The target, a BlaI/MecI/CopY family transcriptional regulator from Gammaproteobacteria, posed a problem of mixed chemistry. Its binding site spread across helices, strands and loops, with lysines and arginines set among threonines, a proline and a tyrosine. A 92-residue helical minibinder had to accommodate charges, hydrogen-bonding groups and nonpolar rings together. All structures and binding effects described here were computed, and none was measured.

Target sequence: MIDFMSLSDFELEVMQLFWVHKEASAPQIHKLIEQKRAVKYTTVKTIIDRLEKKHSLKRSRTEGRTIFYAPISEKQTVSTPLIKEFINKVFLGKSRPLAAHILEEEELTLEDIEYLETLLKERKKDLK

Starting binder: GKSAAEKELEYFEKAVKRAAKPGADSDELYQEIGNVMDAAEKMSISELRLAIRKLNKGIRIMRKSKKKDKQDVIDDLEEALELVQDELKAKQ

Co-folded model of the target and the binder:
Amino acid sequence: MIDFMSLSDFELEVMQLFWVHKEASAPQIHKLIEQKRAVKYTTVKTIIDRLEKKHSLKRSRTEGRTIFYAPISEKQTVSTPLIKEFINKVFLGKSRPLAAHILEEEELTLEDIEYLETLLKERKKDLK
Amino acid sequence: GKSAAEKELEYFEKAVKRAAKPGADSDELYQEIGNVMDAAEKMSISELRLAIRKLNKGIRIMRKSKKKDKQDVIDDLEEALELVQDELKAKQ
Repeated sequence: MIDFMSLSDFELEVMQLFWVHKEASAPQIHKLIEQKRAVKYTTVKTIIDRLEKKHSLKRSRTEGRTIFYAPISEKQTVSTPLIKEFINKVFLGKSRPLAAHILEEEELTLEDIEYLETLLKERKKDLK
Repeated sequence: GKSAAEKELEYFEKAVKRAAKPGADSDELYQEIGNVMDAAEKMSISELRLAIRKLNKGIRIMRKSKKKDKQDVIDDLEEALELVQDELKAKQ
């Protein structure tokens, strides 16, 4: 898949940590990434500042000297633009072929199908 | 009294000294490095010169310490120093 993301891979990695942890300080994010690979704290701080300027993160609170950040938008709001770019490039802007492809995927479980049915029911209500 | 920038630099100095002690972690210092980076854009020329002096002092303190992994902290202090120096250059 060609990467057409509006966020860099590193920016998305940081956002994924914020979605999982709901709220974190820059040192906390740095410590989490360091568990996987070497990275300078200042690099992580710069990425967080960039995400704040892009309105992907906000300062949620301050506890003493520590600044905490939280995502402004839920994970699905960021993933929707990424999926839209994929649909535009690969499926020429048409979501039906993507949906058909997902449903043809042999790895779908009964639980996955039941979940999709729930989403479809809710989406139908929103369209009316 | 003291400006917001001068208060940030005092917190930074104290955090460096605490982080340089045996057994201390770096979390407080990293937070204060980030706070200085945040403040730099709004610092005056005189405040930026003070920040450069405090960052250089912090690097010297960390070099003299027996802290394990001190080089990682020194690298981040040097990066913050470069940021502050770039801001000073931009305002001159």

Each candidate was compared with the parent sequence, meaning the best design up to that point.

## Candidate 1: positions 30 and 76

With phenylalanine in place of Tyr30 and proline in place of Asp76, the binder's predicted hold on the target was far weaker, and no reliable complex emerged. Tyr30 had rested against target Pro27, His30 and Tyr41, hydrogen-bonding to the Tyr41 backbone. Asp76 had lain against target Lys40, Tyr41 and Thr42, hydrogen-bonding to the backbone of the latter two and to the Thr42 side chain. Phenylalanine lacks the hydroxyl, while proline lacks the carboxylate and can distort a helix. Either could have been responsible.

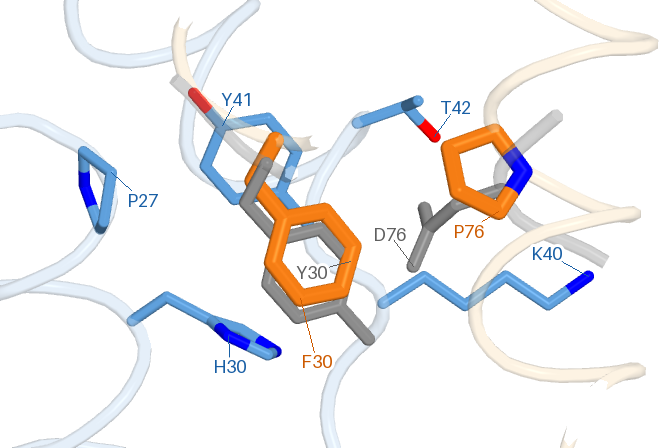
Phenylalanine in place of Tyr30 and proline in place of Asp76 near target Pro27, His30, Lys40, Tyr41 and Thr42, with old side chains gray, new ones orange and target residues blue. Throughout, dashed lines are the polar contacts of just the one model drawn; the text follows the consensus of the predictions, so the two can differ.

## Candidate 2: position 11

For arginine in place of Tyr11, predicted binding deteriorated sharply, leaving the binder's placement uncertain. The tyrosine, on helix 1, had packed against target Arg65. An aromatic ring suits an arginine neighbor, whereas another positive charge probably repelled it.

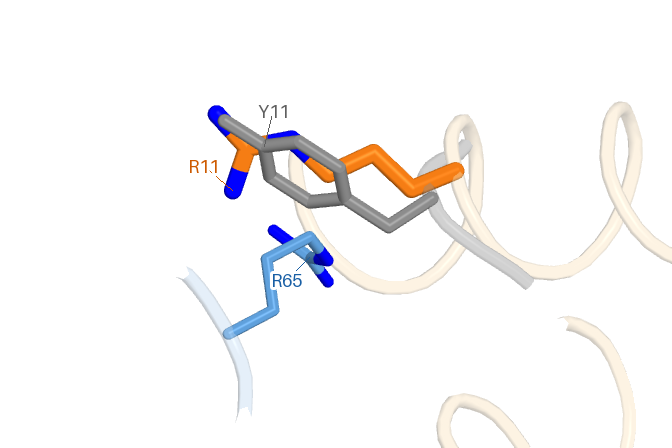
Arginine in place of Tyr11, with target Arg65.

## Candidate 3: position 31

Tyrosine in place of Gln31 presumably made the binder far inferior to the parent sequence, and no dependable binding arrangement was found. The glutamine, on helix 2, had fitted against target Pro27 and Thr66, where a rigid ring may have been too bulky.

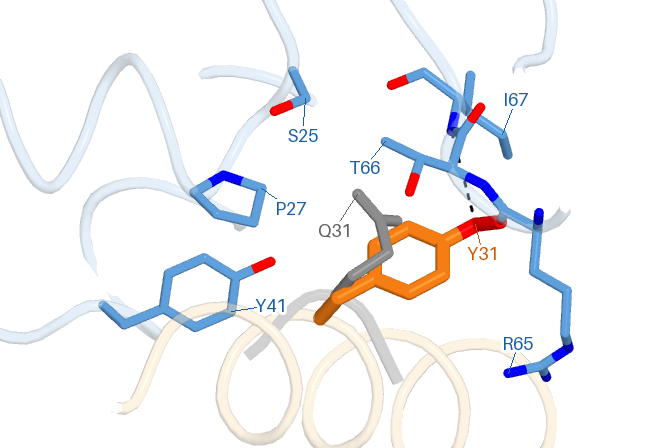
Tyrosine in place of Gln31, with target Pro27, Thr66 and their neighbors.

## Candidate 4: position 27

With glutamine in place of Asp27, the modelled hold on the target was stronger. This helix 2 position gave up a salt bridge to target Lys31 and packed against target Pro27 instead. A longer, neutral side chain against the proline ring was apparently worth more than the ion pair. Gln27 entered the parent sequence.

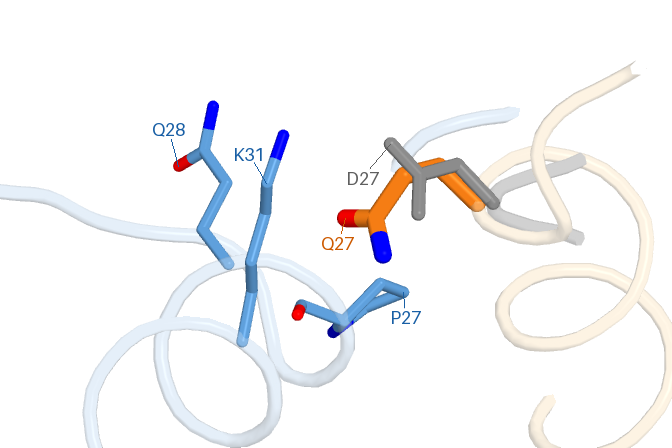
Glutamine in place of Asp27, with target Pro27, Gln28 and Lys31.

## Candidate 5: position 27

For methionine in place of Gln27, predicted binding persisted essentially unchanged. Methionine kept the contact with target Pro27 and also reached target Gln28, to no evident advantage. Either long, uncharged side chain seemed adequate, and glutamine was retained.

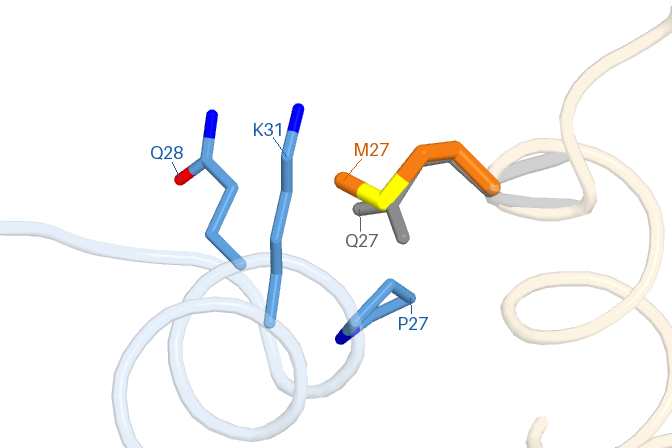
Methionine in place of Gln27, with target Pro27, Gln28 and Lys31.

## Candidate 6: position 32

Lysine in place of Glu32 was predicted to leave the binder far inferior, without a trustworthy bound position. The glutamate, on helix 2, had formed a salt bridge with target Arg65, so reversing its charge probably turned attraction into repulsion.

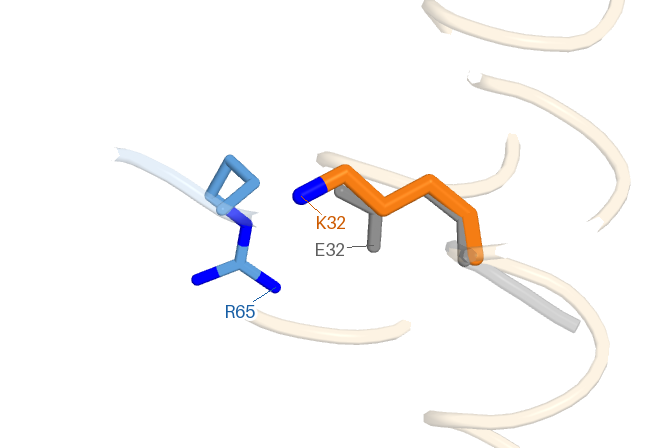
Lysine in place of Glu32 beside target Arg65, with the variant laid onto the earlier design's pose.

## Candidate 7: position 8

With serine in place of Glu8, the computed hold was about the same. Glu8, on helix 1, had also paired with target Arg65, which the short serine only grazed. This salt bridge appeared dispensable, perhaps because Glu32 still supplied a countercharge. The parent sequence kept Glu8.

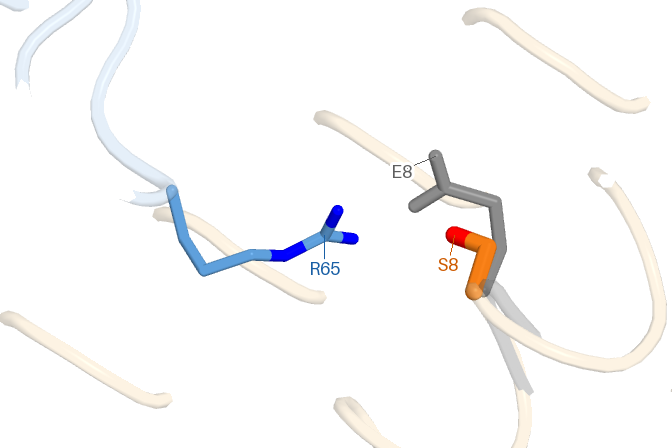
Serine in place of Glu8, with target Arg65.

## Candidate 8: positions 11 and 33

For histidine in place of Tyr11 together with glutamine in place of Ile33, predicted binding deteriorated severely, and the complex could not be modelled with confidence. Histidine offered target Arg65 a smaller ring, while glutamine put a polar group where Ile33, on helix 2, had packed against target Tyr41. Both plausibly weakened packing, but their effects could not be separated.

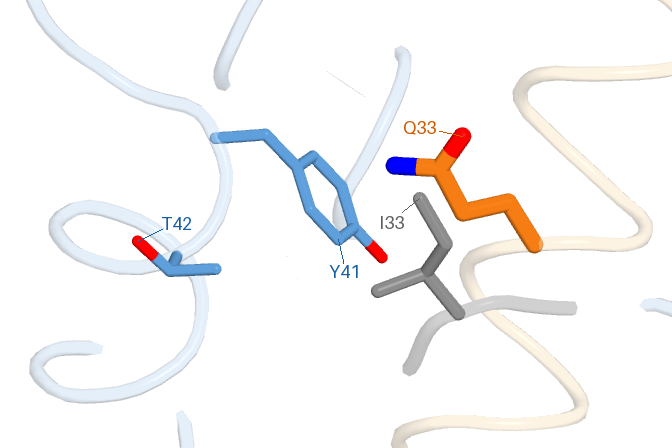
Glutamine in place of Ile33, with target Tyr41 and Thr42.

## Candidate 9: positions 72 and 79

Alanine in place of Asp72, combined with aspartate in place of Glu79, presumably made the binder superior to the parent sequence. Both positions lay on helix 4. Asp72 had sat near the like-charged target Glu34, whereas alanine made no lasting contact. Asp79 preserved the glutamate's salt bridge to target Lys40 and its packing against Lys40 and Thr42, and added a hydrogen bond to Thr42. Reduced repulsion, the new bond or both could have helped. Both substitutions were carried forward.

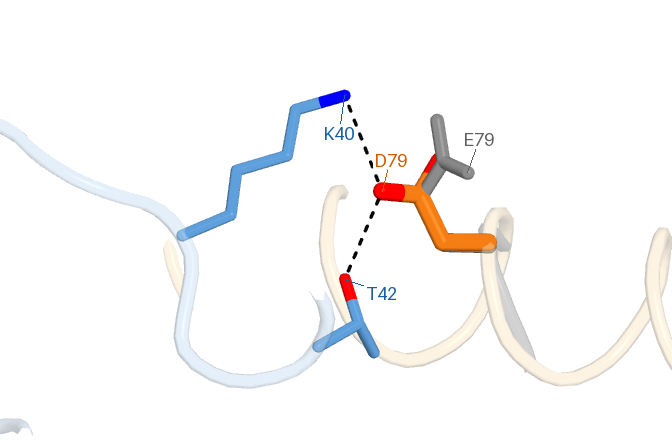
Aspartate in place of Glu79, with target Lys40 and Thr42.

## Candidate 10: position 38

With serine in place of Asp38, the predicted hold was much weaker. The aspartate, on helix 2, had formed salt bridges with target Lys45 and Arg59, despite lying near target Asp49. Serine hydrogen-bonded to Lys45 and Asp49, and elsewhere the binder's Gln27 lost its packing on target Pro27. Relief from the nearby like charge apparently could not repay the lost salt bridges.

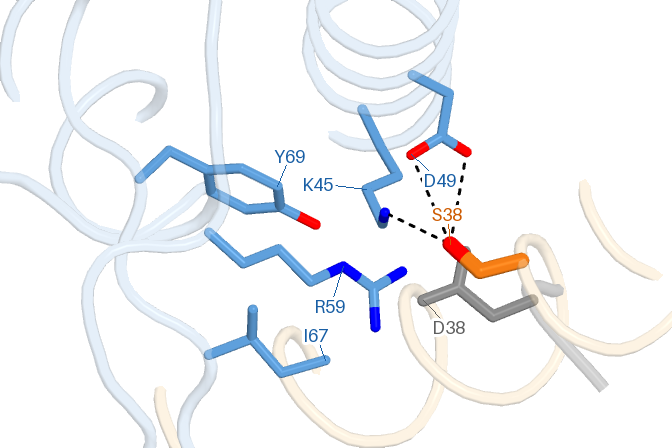
Serine in place of Asp38, with target Lys45, Asp49, Arg59 and their neighbors.

## Candidate 11: positions 7 and 57

For leucine in place of Lys7 and glutamine in place of Lys57, computed binding stayed about level. Neither position, on helices 1 and 3 respectively, touched the target consistently before or after, which probably explained the indifference. Neither substitution was kept.

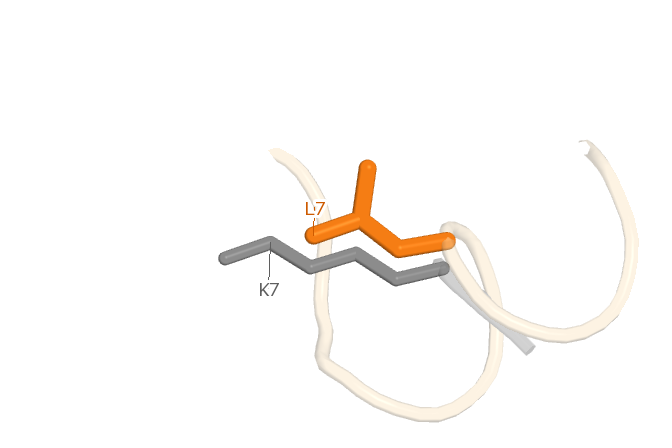
Leucine in place of Lys7, with no target residue close enough to be drawn.

## Candidate 12: position 80

Leucine in place of Ala80 was predicted to make the binder superior, and it joined the parent sequence. Both residues, on helix 4, only brushed target Thr42, so the contacts did not explain the gain.

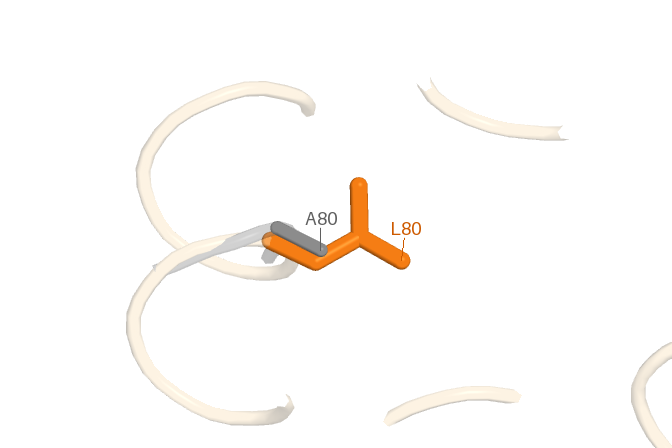
Leucine in place of Ala80, with no target residue close enough to be drawn.

## Candidate 13: position 33

With tryptophan in place of Ile33, the modelled hold was weaker. The indole kept the contact with target Tyr41 and extended to Thr42 and Lys45. The binder's Gln27 gained a hydrogen bond to the target Pro27 backbone, and Glu32 gained packing on target Arg65. However, Gln31 lost its packing on target Pro27, Met37 its packing on target Thr42, and Asp76 its bond to the Thr42 backbone. The large ring seemed to gain contacts by displacing more useful ones.

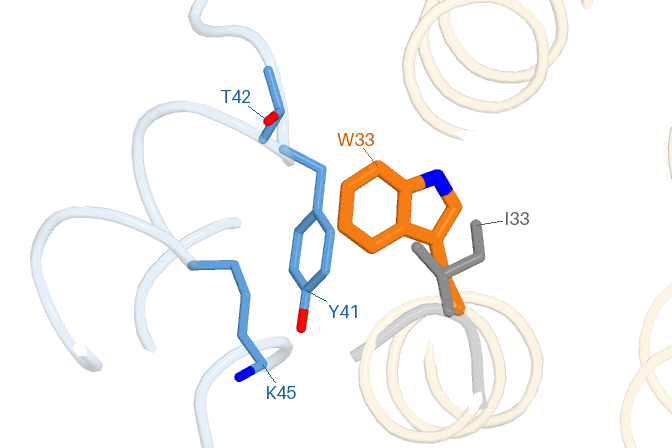
Tryptophan in place of Ile33, with target Tyr41, Thr42 and Lys45.

## Candidate 14: position 31

For tyrosine in place of Gln31, now in the updated parent sequence, predicted binding again deteriorated greatly. The ring still packed against target Pro27 and Thr66, but the binder's Gln27 left Pro27, and its Asn35 lost a hydrogen bond to the target Arg65 backbone. The added bulk may have shifted helix 2.

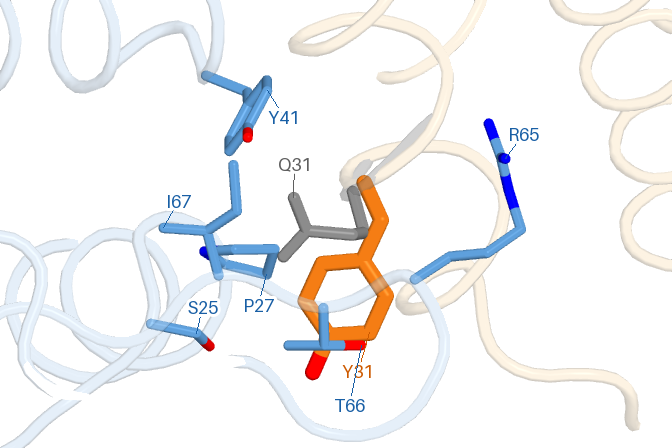
Tyrosine in place of Gln31, with target Pro27, Arg65, Thr66 and their neighbors.

## Candidate 15: position 79

Asparagine in place of Asp79 presumably left the binder on par with the parent sequence. The amide lost the salt bridge and packing with target Lys40 but kept the hydrogen bond and packing with Thr42, suggesting that charge was not essential here. Aspartate was retained.

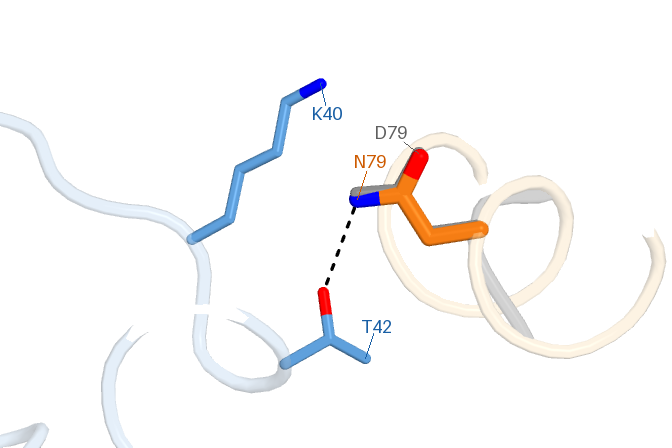
Asparagine in place of Asp79, with target Lys40 and Thr42.

## Candidate 16: position 31

With methionine in place of Gln31, the predicted hold was weaker. Methionine kept the contact with target Thr66 but exchanged Pro27 for Arg65, and the binder's Gln27 also lost Pro27. Since methionine is near glutamine in size, bulk alone seemed insufficient to explain this position's preference, and the polar amide may have mattered too.

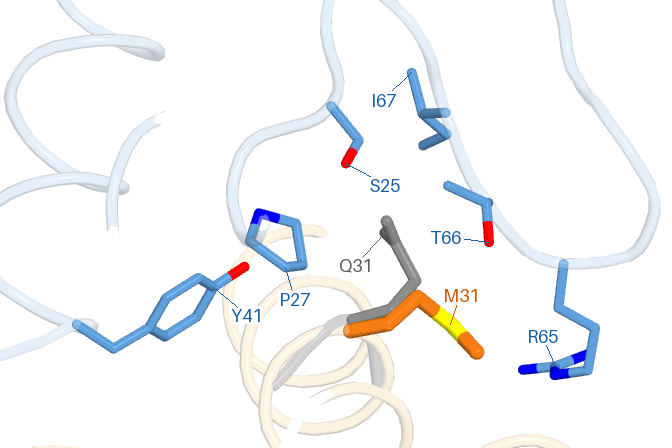
Methionine in place of Gln31, with target Pro27, Arg65, Thr66 and their neighbors.

## What the target wanted

The best design was candidate 12, carrying Gln27, Ala72, Asp79 and Leu80. It was predicted to bind far better than the starting binder, with a confidently modelled interface.

Final binder: GKSAAEKELEYFEKAVKRAAKPGADSQELYQEIGNVMDAAEKMSISELRLAIRKLNKGIRIMRKSKKKDKQAVIDDLEDLLELVQDELKAKQ

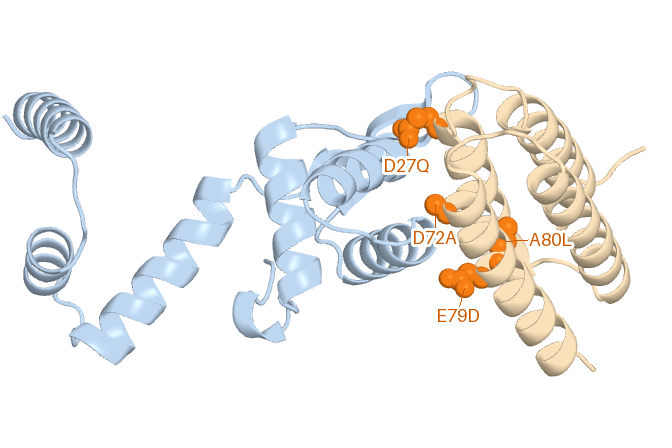
The final complex, with the target pale blue, the binder pale orange and side chains that differ from the start as orange spheres.

The predictions favored an interface carried mainly by helix 2, supported by helices 1 and 4. They called for acidic side chains at binder position 32, facing target Arg65, and at 38, facing target Lys45 and Arg59, with tyrosine at 11 against Arg65. Around target Pro27, they preferred a long, neutral residue at binder position 27 and glutamine at 31. Against target Tyr41, the moderate nonpolar bulk of Ile33 was favored. Binder Tyr30 and Asp76 hydrogen-bonded to the target backbone there, although neither was tested alone.

On helix 4, the predictions favored Ala72 paired with a short hydrogen-bonding residue at 79 facing target Thr42, and leucine at 80 for reasons that remained unclear. They argued against positive charges beside target Arg65, removal of the charge at binder position 38, and large rings at 31 or 33 that disturbed neighboring contacts.